Scientist: A tyrosine sits among the helices of this site, near an acidic, proline-rich loop. The target is an XRE family transcriptional regulator from an Acidobacteriota bacterium, and the binder is an 89-residue minibinder.

Target: MDDTVRRLVALCGIFAESTGRSISTVSRYATGSGETIARLRRGHAITTRRAERALRFLSDNWPEPVEWPADIPRPAVAPDPADEPDLPVPALGDGRDALSVEPLSSN

Starting binder: QKINEKNLSPSSKKILKYTRKLERQGRQLLKDLKKNPGDADKAMALQILKNLFKRIMRWVKAIAGPKDKELIKRLKRKYKKYKKLIKAQ

Colleague: All structures and outcomes here come from comparing computed predictions, not from measurements.

Scientist: Where does the binder variant Asp41Asn/Ala43Ser/Ile48Ser land relative to the start?

Colleague: Far below it, with no reliable binding mode predicted. Asp41 and Ala43 only graze the target, whereas Ile48 rests against its Tyr29, Phe57 and Leu87. Losing that hydrophobic contact may contribute.

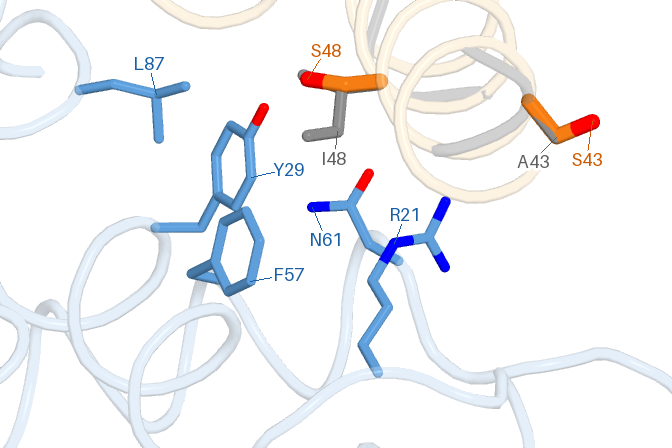
Ile48Ser and Ala43Ser overlaid on the earlier pose near target Arg21, Tyr29 and Phe57, with old side chains gray, new ones orange and target residues blue. These views use one predicted model apiece and draw its polar contacts as dashes; only those that persist from model to model count as bonds in the text.

Scientist: Does Ala40Ser/Glu70Lys help or hurt?

Colleague: It helps in the prediction and becomes the current lead. Ala40's backbone hydrogen-bonds to target Arg21; serine contacts target Arg21 and Thr25 and bonds to Ser22's backbone. A small hydroxyl plausibly suits this polar spot. Position 70 makes no lasting contact, though its effect isn't separated.

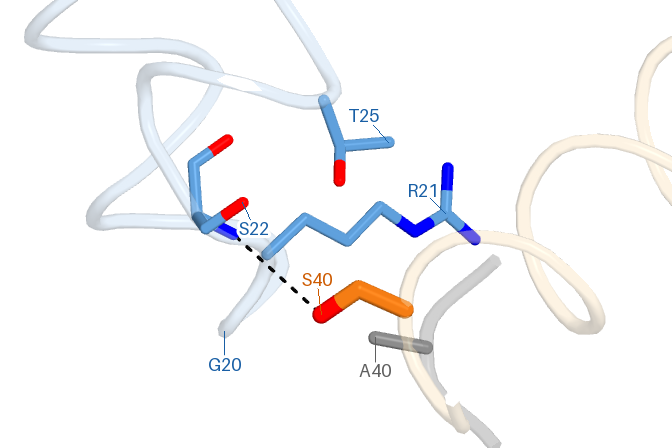
Ala40Ser near target Arg21, Ser22 and Thr25, with the old binder overlaid on the new pose.

Scientist: Would Lys14Asp/Gln28Asn/Ser40Arg make binding worse or better?

Colleague: Far worse, as modelled, with no dependable placement. Aspartate would face target Asp80, formerly Lys14's salt-bridge partner. Asparagine may fall short of target Asp86 and Pro88, and arginine may crowd Ser40's niche.

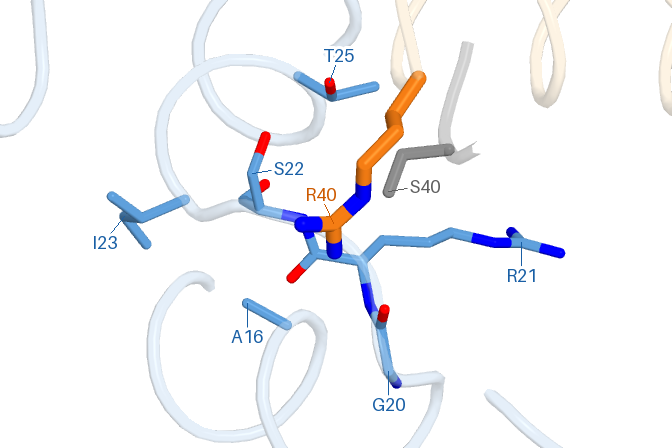
Ser40Arg overlaid on the earlier pose near target Arg21, Ser22 and Thr25.

Scientist: How does Arg24Lys/Leu29Met alter the interaction?

Colleague: The predicted interaction is greatly diminished, and its geometry uncertain. In the current lead, Arg24 pairs with target Asp86 and Leu29 touches target Tyr29. Both substitutions are conservative, so these contacts don't explain the drop.

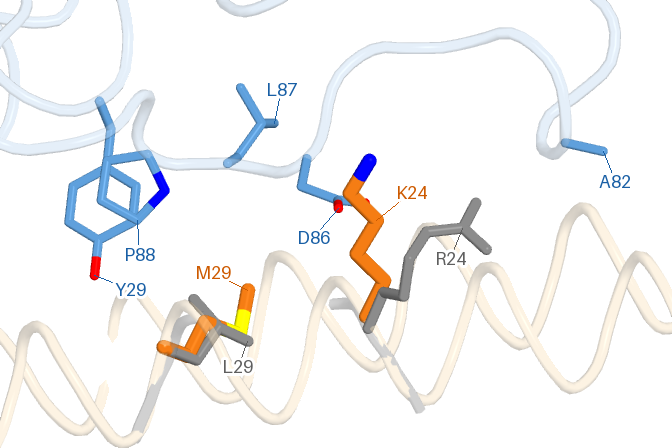
Arg24Lys/Leu29Met overlaid on the earlier pose near target Tyr29 and Asp86.

Scientist: True or false: Lys21Ile/Ala43Gly/Leu52Asp would impair recognition.

Colleague: True, predicted recognition suffers badly, and no clear complex emerges. Isoleucine cannot reproduce Lys21's salt bridge to target Asp86 or its bonds to the loop's backbone. Ala43 and Leu52 hardly reach the target, but glycine and aspartate could destabilize their helix.

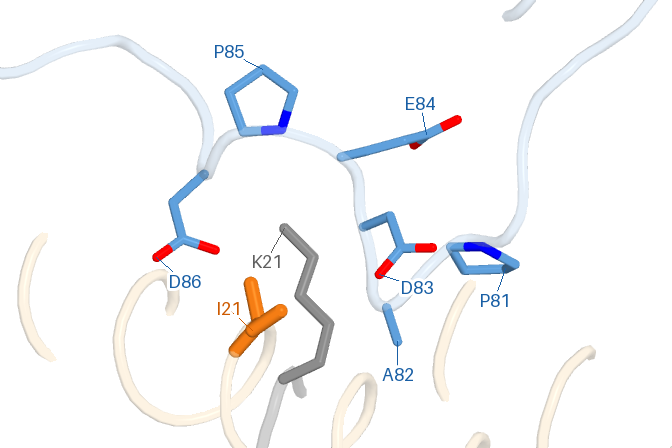
Lys21Ile overlaid on the earlier pose near target Glu84, Pro85 and Asp86.

Scientist: Where does Lys17His/Gln25Val land against the current lead?

Colleague: Far below, without a trustworthy predicted arrangement. Mostly neutral histidine would probably weaken Lys17's pairing with target Asp83, and valine lacks the amide with which Gln25 bonds to target Leu87's backbone.

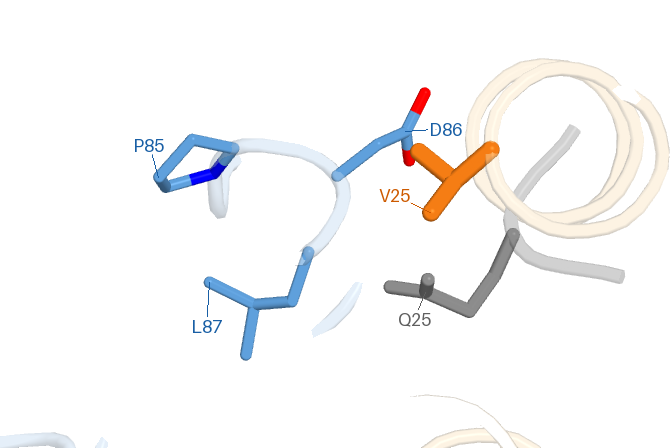
Gln25Val overlaid on the earlier pose near target Asp86 and Leu87.

Scientist: Does Lys14Pro/Leu29Asn/Gln47Arg help or hurt?

Colleague: It hurts greatly, leaving the modelled docking unresolved. Proline removes the charge facing target Asp80 and may distort the helix, while asparagine replaces hydrophobic packing against target Tyr29. Gln47 only brushes target Arg21 beforehand.

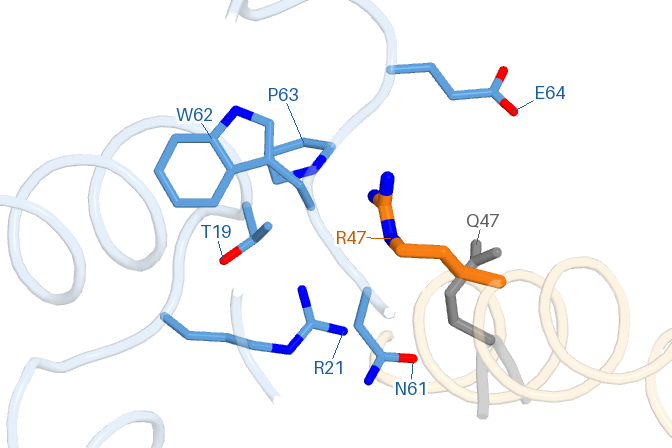
Gln47Arg near target Arg21, Asn61 and Glu64.

Scientist: Would Gln28Phe/Ala45Val make binding worse or better?

Colleague: Neither, by prediction, so the current lead stays. Phenylalanine trades a hydrogen bond to target Pro88's backbone for packing against Leu87 and Pro88, and valine meets target Tyr29 more fully. Losses elsewhere, including binder Ile48's contact with target Leu87, may offset this.

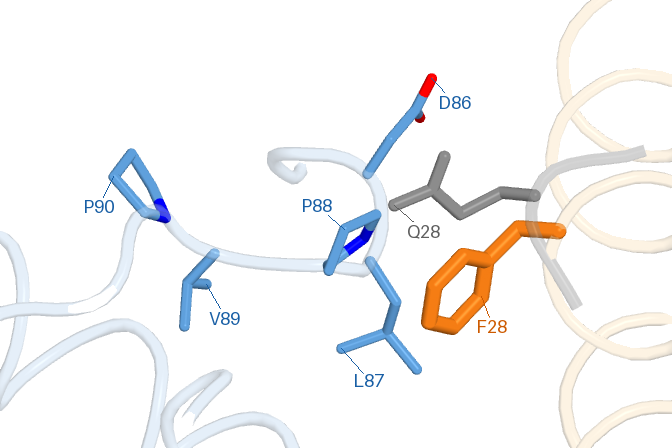
Gln28Phe near target Leu87 and Pro88.

Scientist: How does Gln25Asn alter the interaction?

Colleague: It leaves the predicted interaction about the same and isn't kept. The shorter amide still bonds to target Leu87's backbone and adds a bond to Asp86, while binder Gln28 loses contacts. Either amide seems adequate.

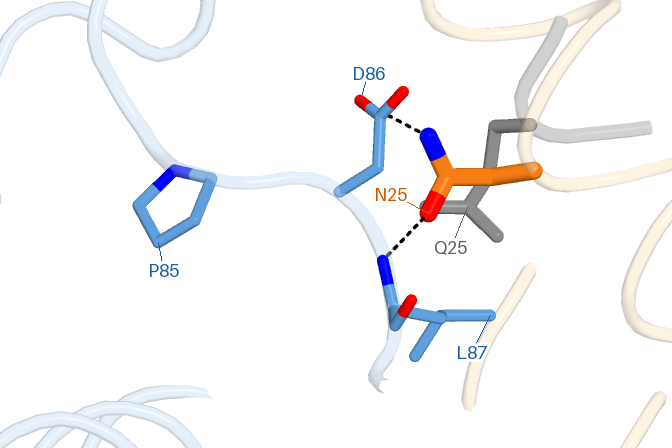
Gln25Asn near target Asp86 and Leu87.

Scientist: True or false: Lys21Glu/Arg55Gln would impair recognition.

Colleague: True, severely, with no convincing complex predicted. Lys21 and Arg55 form salt bridges with target Asp86 and Glu84, respectively. Reversing one charge and removing the other probably undermines attraction to the acidic loop.

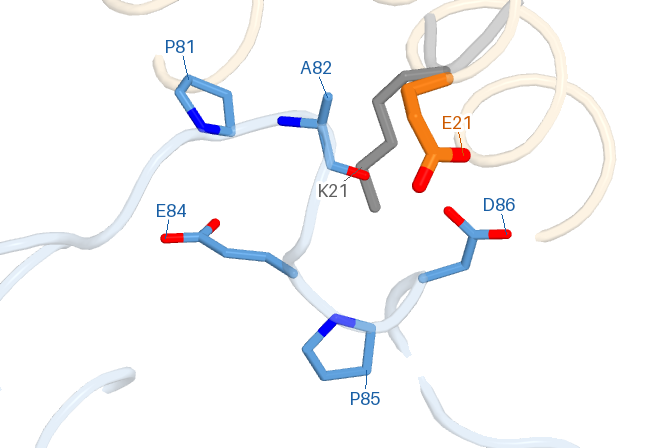
Lys21Glu overlaid on the earlier pose near target Glu84 and Asp86.

Scientist: Where does Asp32Met land?

Colleague: Above the current lead in the prediction, so it takes over. Aspartate's salt bridge to target Arg28 and hydrogen bond to Tyr29 give way to packing against both. Binder Asn36 and Asp41 pick up hydrogen bonds to those residues, so methionine may add hydrophobic cover while their polar groups stay satisfied.

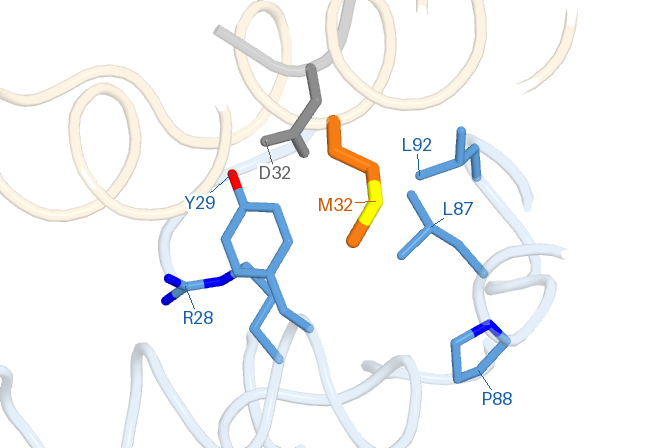
Asp32Met near target Arg28 and Tyr29.

Scientist: Does Lys21Arg/Leu29Glu help or hurt?

Colleague: It hurts predicted binding greatly, and the binder shifts. Position 21's salt bridge moves from target Asp86 to Glu84. Glutamate still touches target Tyr29 but loses Leu87, and its charge may be costly on that hydrophobic surface.

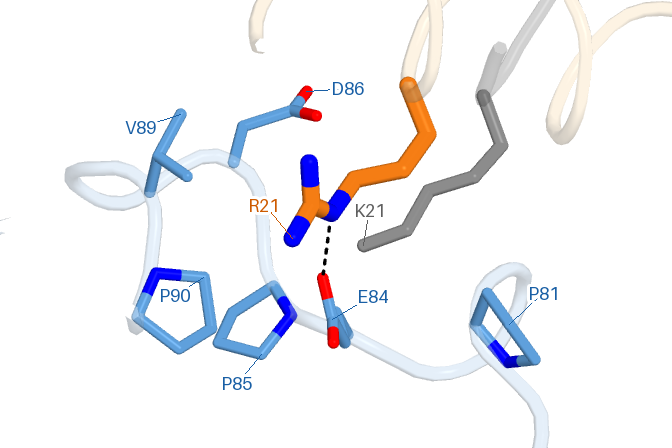
Lys21Arg near target Glu84 and Asp86.

Scientist: Would Gln28Ile/Asn51Ser/Arg55His make binding worse or better?

Colleague: Worse, as computed. Isoleucine adds contact with target Val89, and serine keeps the bond to target Asn61. Histidine turns to target Ala78 and Pro81, abandoning arginine's links to Glu84 and Asp60's backbone, which may be the cost.

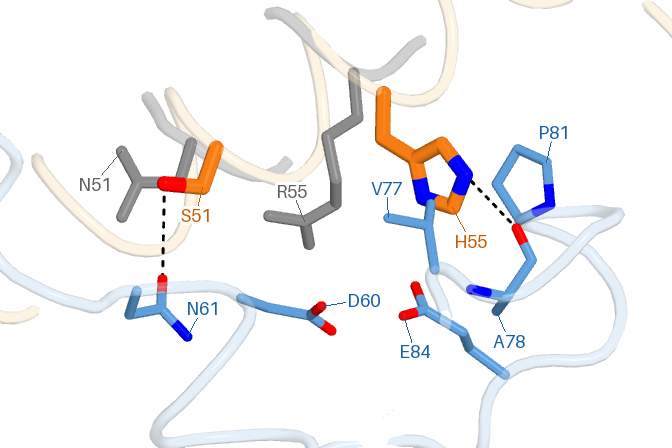
Arg55His and Asn51Ser near target Asn61, Ala78 and Glu84.

Scientist: How does Gln25Asp/Met44Glu alter the interaction?

Colleague: It is sharply diminished in the prediction, with no settled binding mode. Met44 nestles among target Phe15, Arg21, Thr25, Val26 and Tyr29, where burying a charge is probably unfavorable. Aspartate also replaces a neutral contact with target Asp86, inviting repulsion.

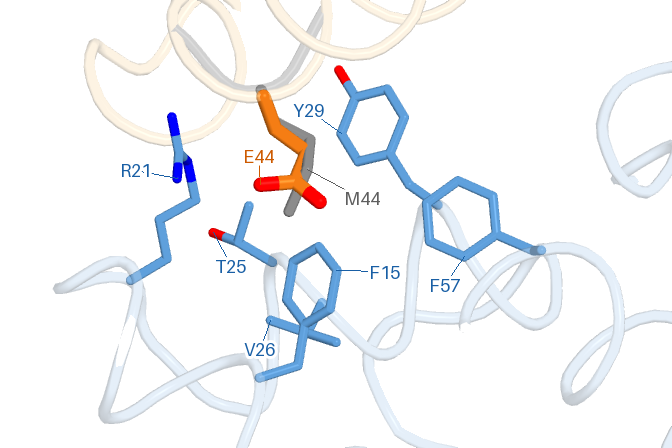
Met44Glu overlaid on the earlier pose near target Phe15, Val26 and Tyr29.

Scientist: True or false: Arg24Lys/Ile48Ser would impair recognition.

Colleague: True, predicted recognition is impaired. Lysine preserves the salt bridge to target Asp86, but serine loses target Tyr29 and only skims Phe57. The missing hydrophobic packing is a plausible cause.

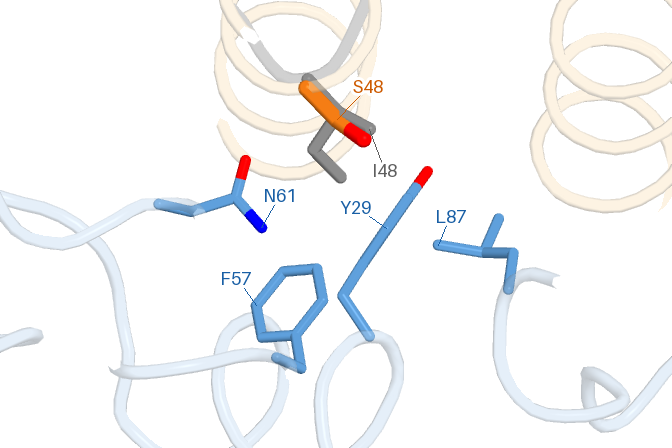
Ile48Ser near target Tyr29 and Phe57.

Scientist: Where does Lys14Arg/Arg24Lys/Gln47Tyr land?

Colleague: It is predicted above the current lead and replaces it. Positions 14 and 24 keep their salt bridges to target Asp80 and Asp86. Where Gln47 has no stable partner, tyrosine lies against target Phe15 and Asn61 and bonds to Asn61's backbone. The ring may fill unused surface, though the gain belongs to the trio.

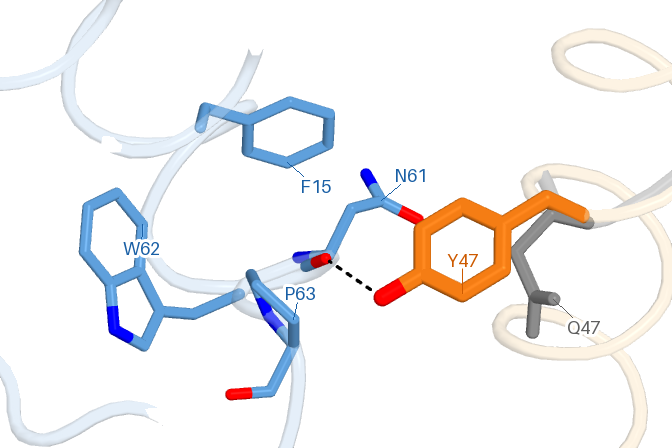
Gln47Tyr near target Phe15 and Asn61.

Scientist: Does Lys17Arg/Ile48Val help or hurt?

Colleague: It helps predicted binding, and both substitutions carry forward. Arginine retains contact with target Ala82 and forms a salt bridge to Asp83. Valine stays against target Phe57 but leaves Tyr29, which binder Ala45 now touches. Longer reach at 17 and a smaller hydrophobe at 48 could each contribute.

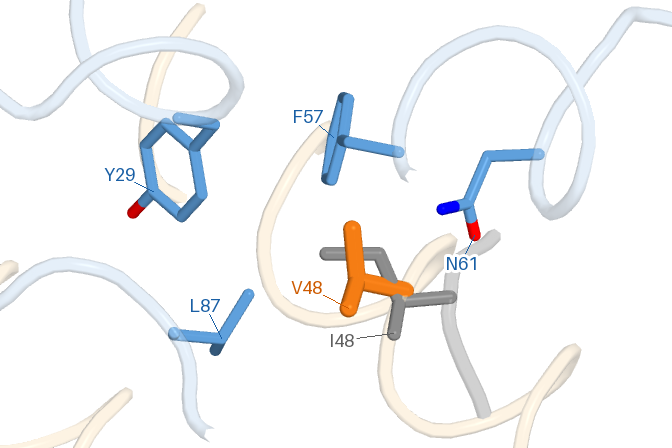
Ile48Val near target Tyr29 and Phe57.

Scientist: Would Asp41Tyr make binding worse or better?

Colleague: Far worse, as modelled. Tyrosine still contacts target Thr25 and Tyr29, but loses aspartate's hydrogen bond to Thr25 and salt bridge to Arg28. Binder Asn36's bond to target Arg28 disappears too, suggesting that bulk cannot replace this polar network.

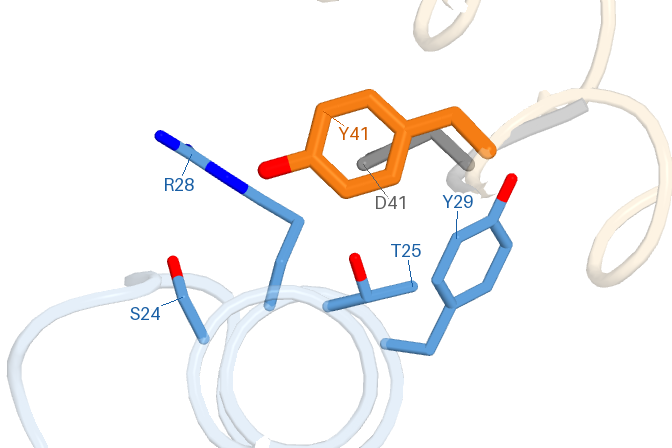
Asp41Tyr near target Thr25, Arg28 and Tyr29.

Scientist: Which design is best overall?

Colleague: The one carrying Lys14Arg/Lys17Arg/Arg24Lys/Asp32Met/Ala40Ser/Gln47Tyr/Ile48Val/Glu70Lys. It is predicted to be far better than the start, with a confidently modelled interface.

Final binder: QKINEKNLSPSSKRILRYTRKLEKQGRQLLKMLKKNPGDSDKAMALYVLKNLFKRIMRWVKAIAGPKDKKLIKRLKRKYKKYKKLIKAQ

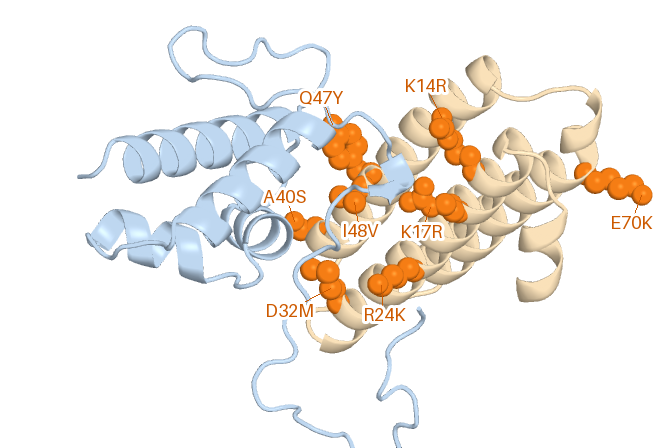
The final complex, with the target pale blue, the binder pale orange and side chains that differ from the start as orange spheres.

Scientist: What does this target want from a binder?

Colleague: The predictions favor positive side chains at binder positions 14, 17, 21, 24 and 55, facing target Asp80, Asp83, Glu84 and Asp86, with an amide at binder position 25. They favor binder Leu29, Met32, Met44, Tyr47 and Val48 covering the hydrophobic surface of target Phe15, Tyr29, Phe57 and Leu87. Beside it, the binder's small polar Ser40 and acidic Asp41 suit target Ser22, Thr25 and Arg28.

They argue against acids facing the acidic loop, charged or small polar residues at binder positions 29, 44 and 48, and tyrosine at 41. Most of these preferences are inferred from combined substitutions; only those at 25, 32 and 41 rest on single ones.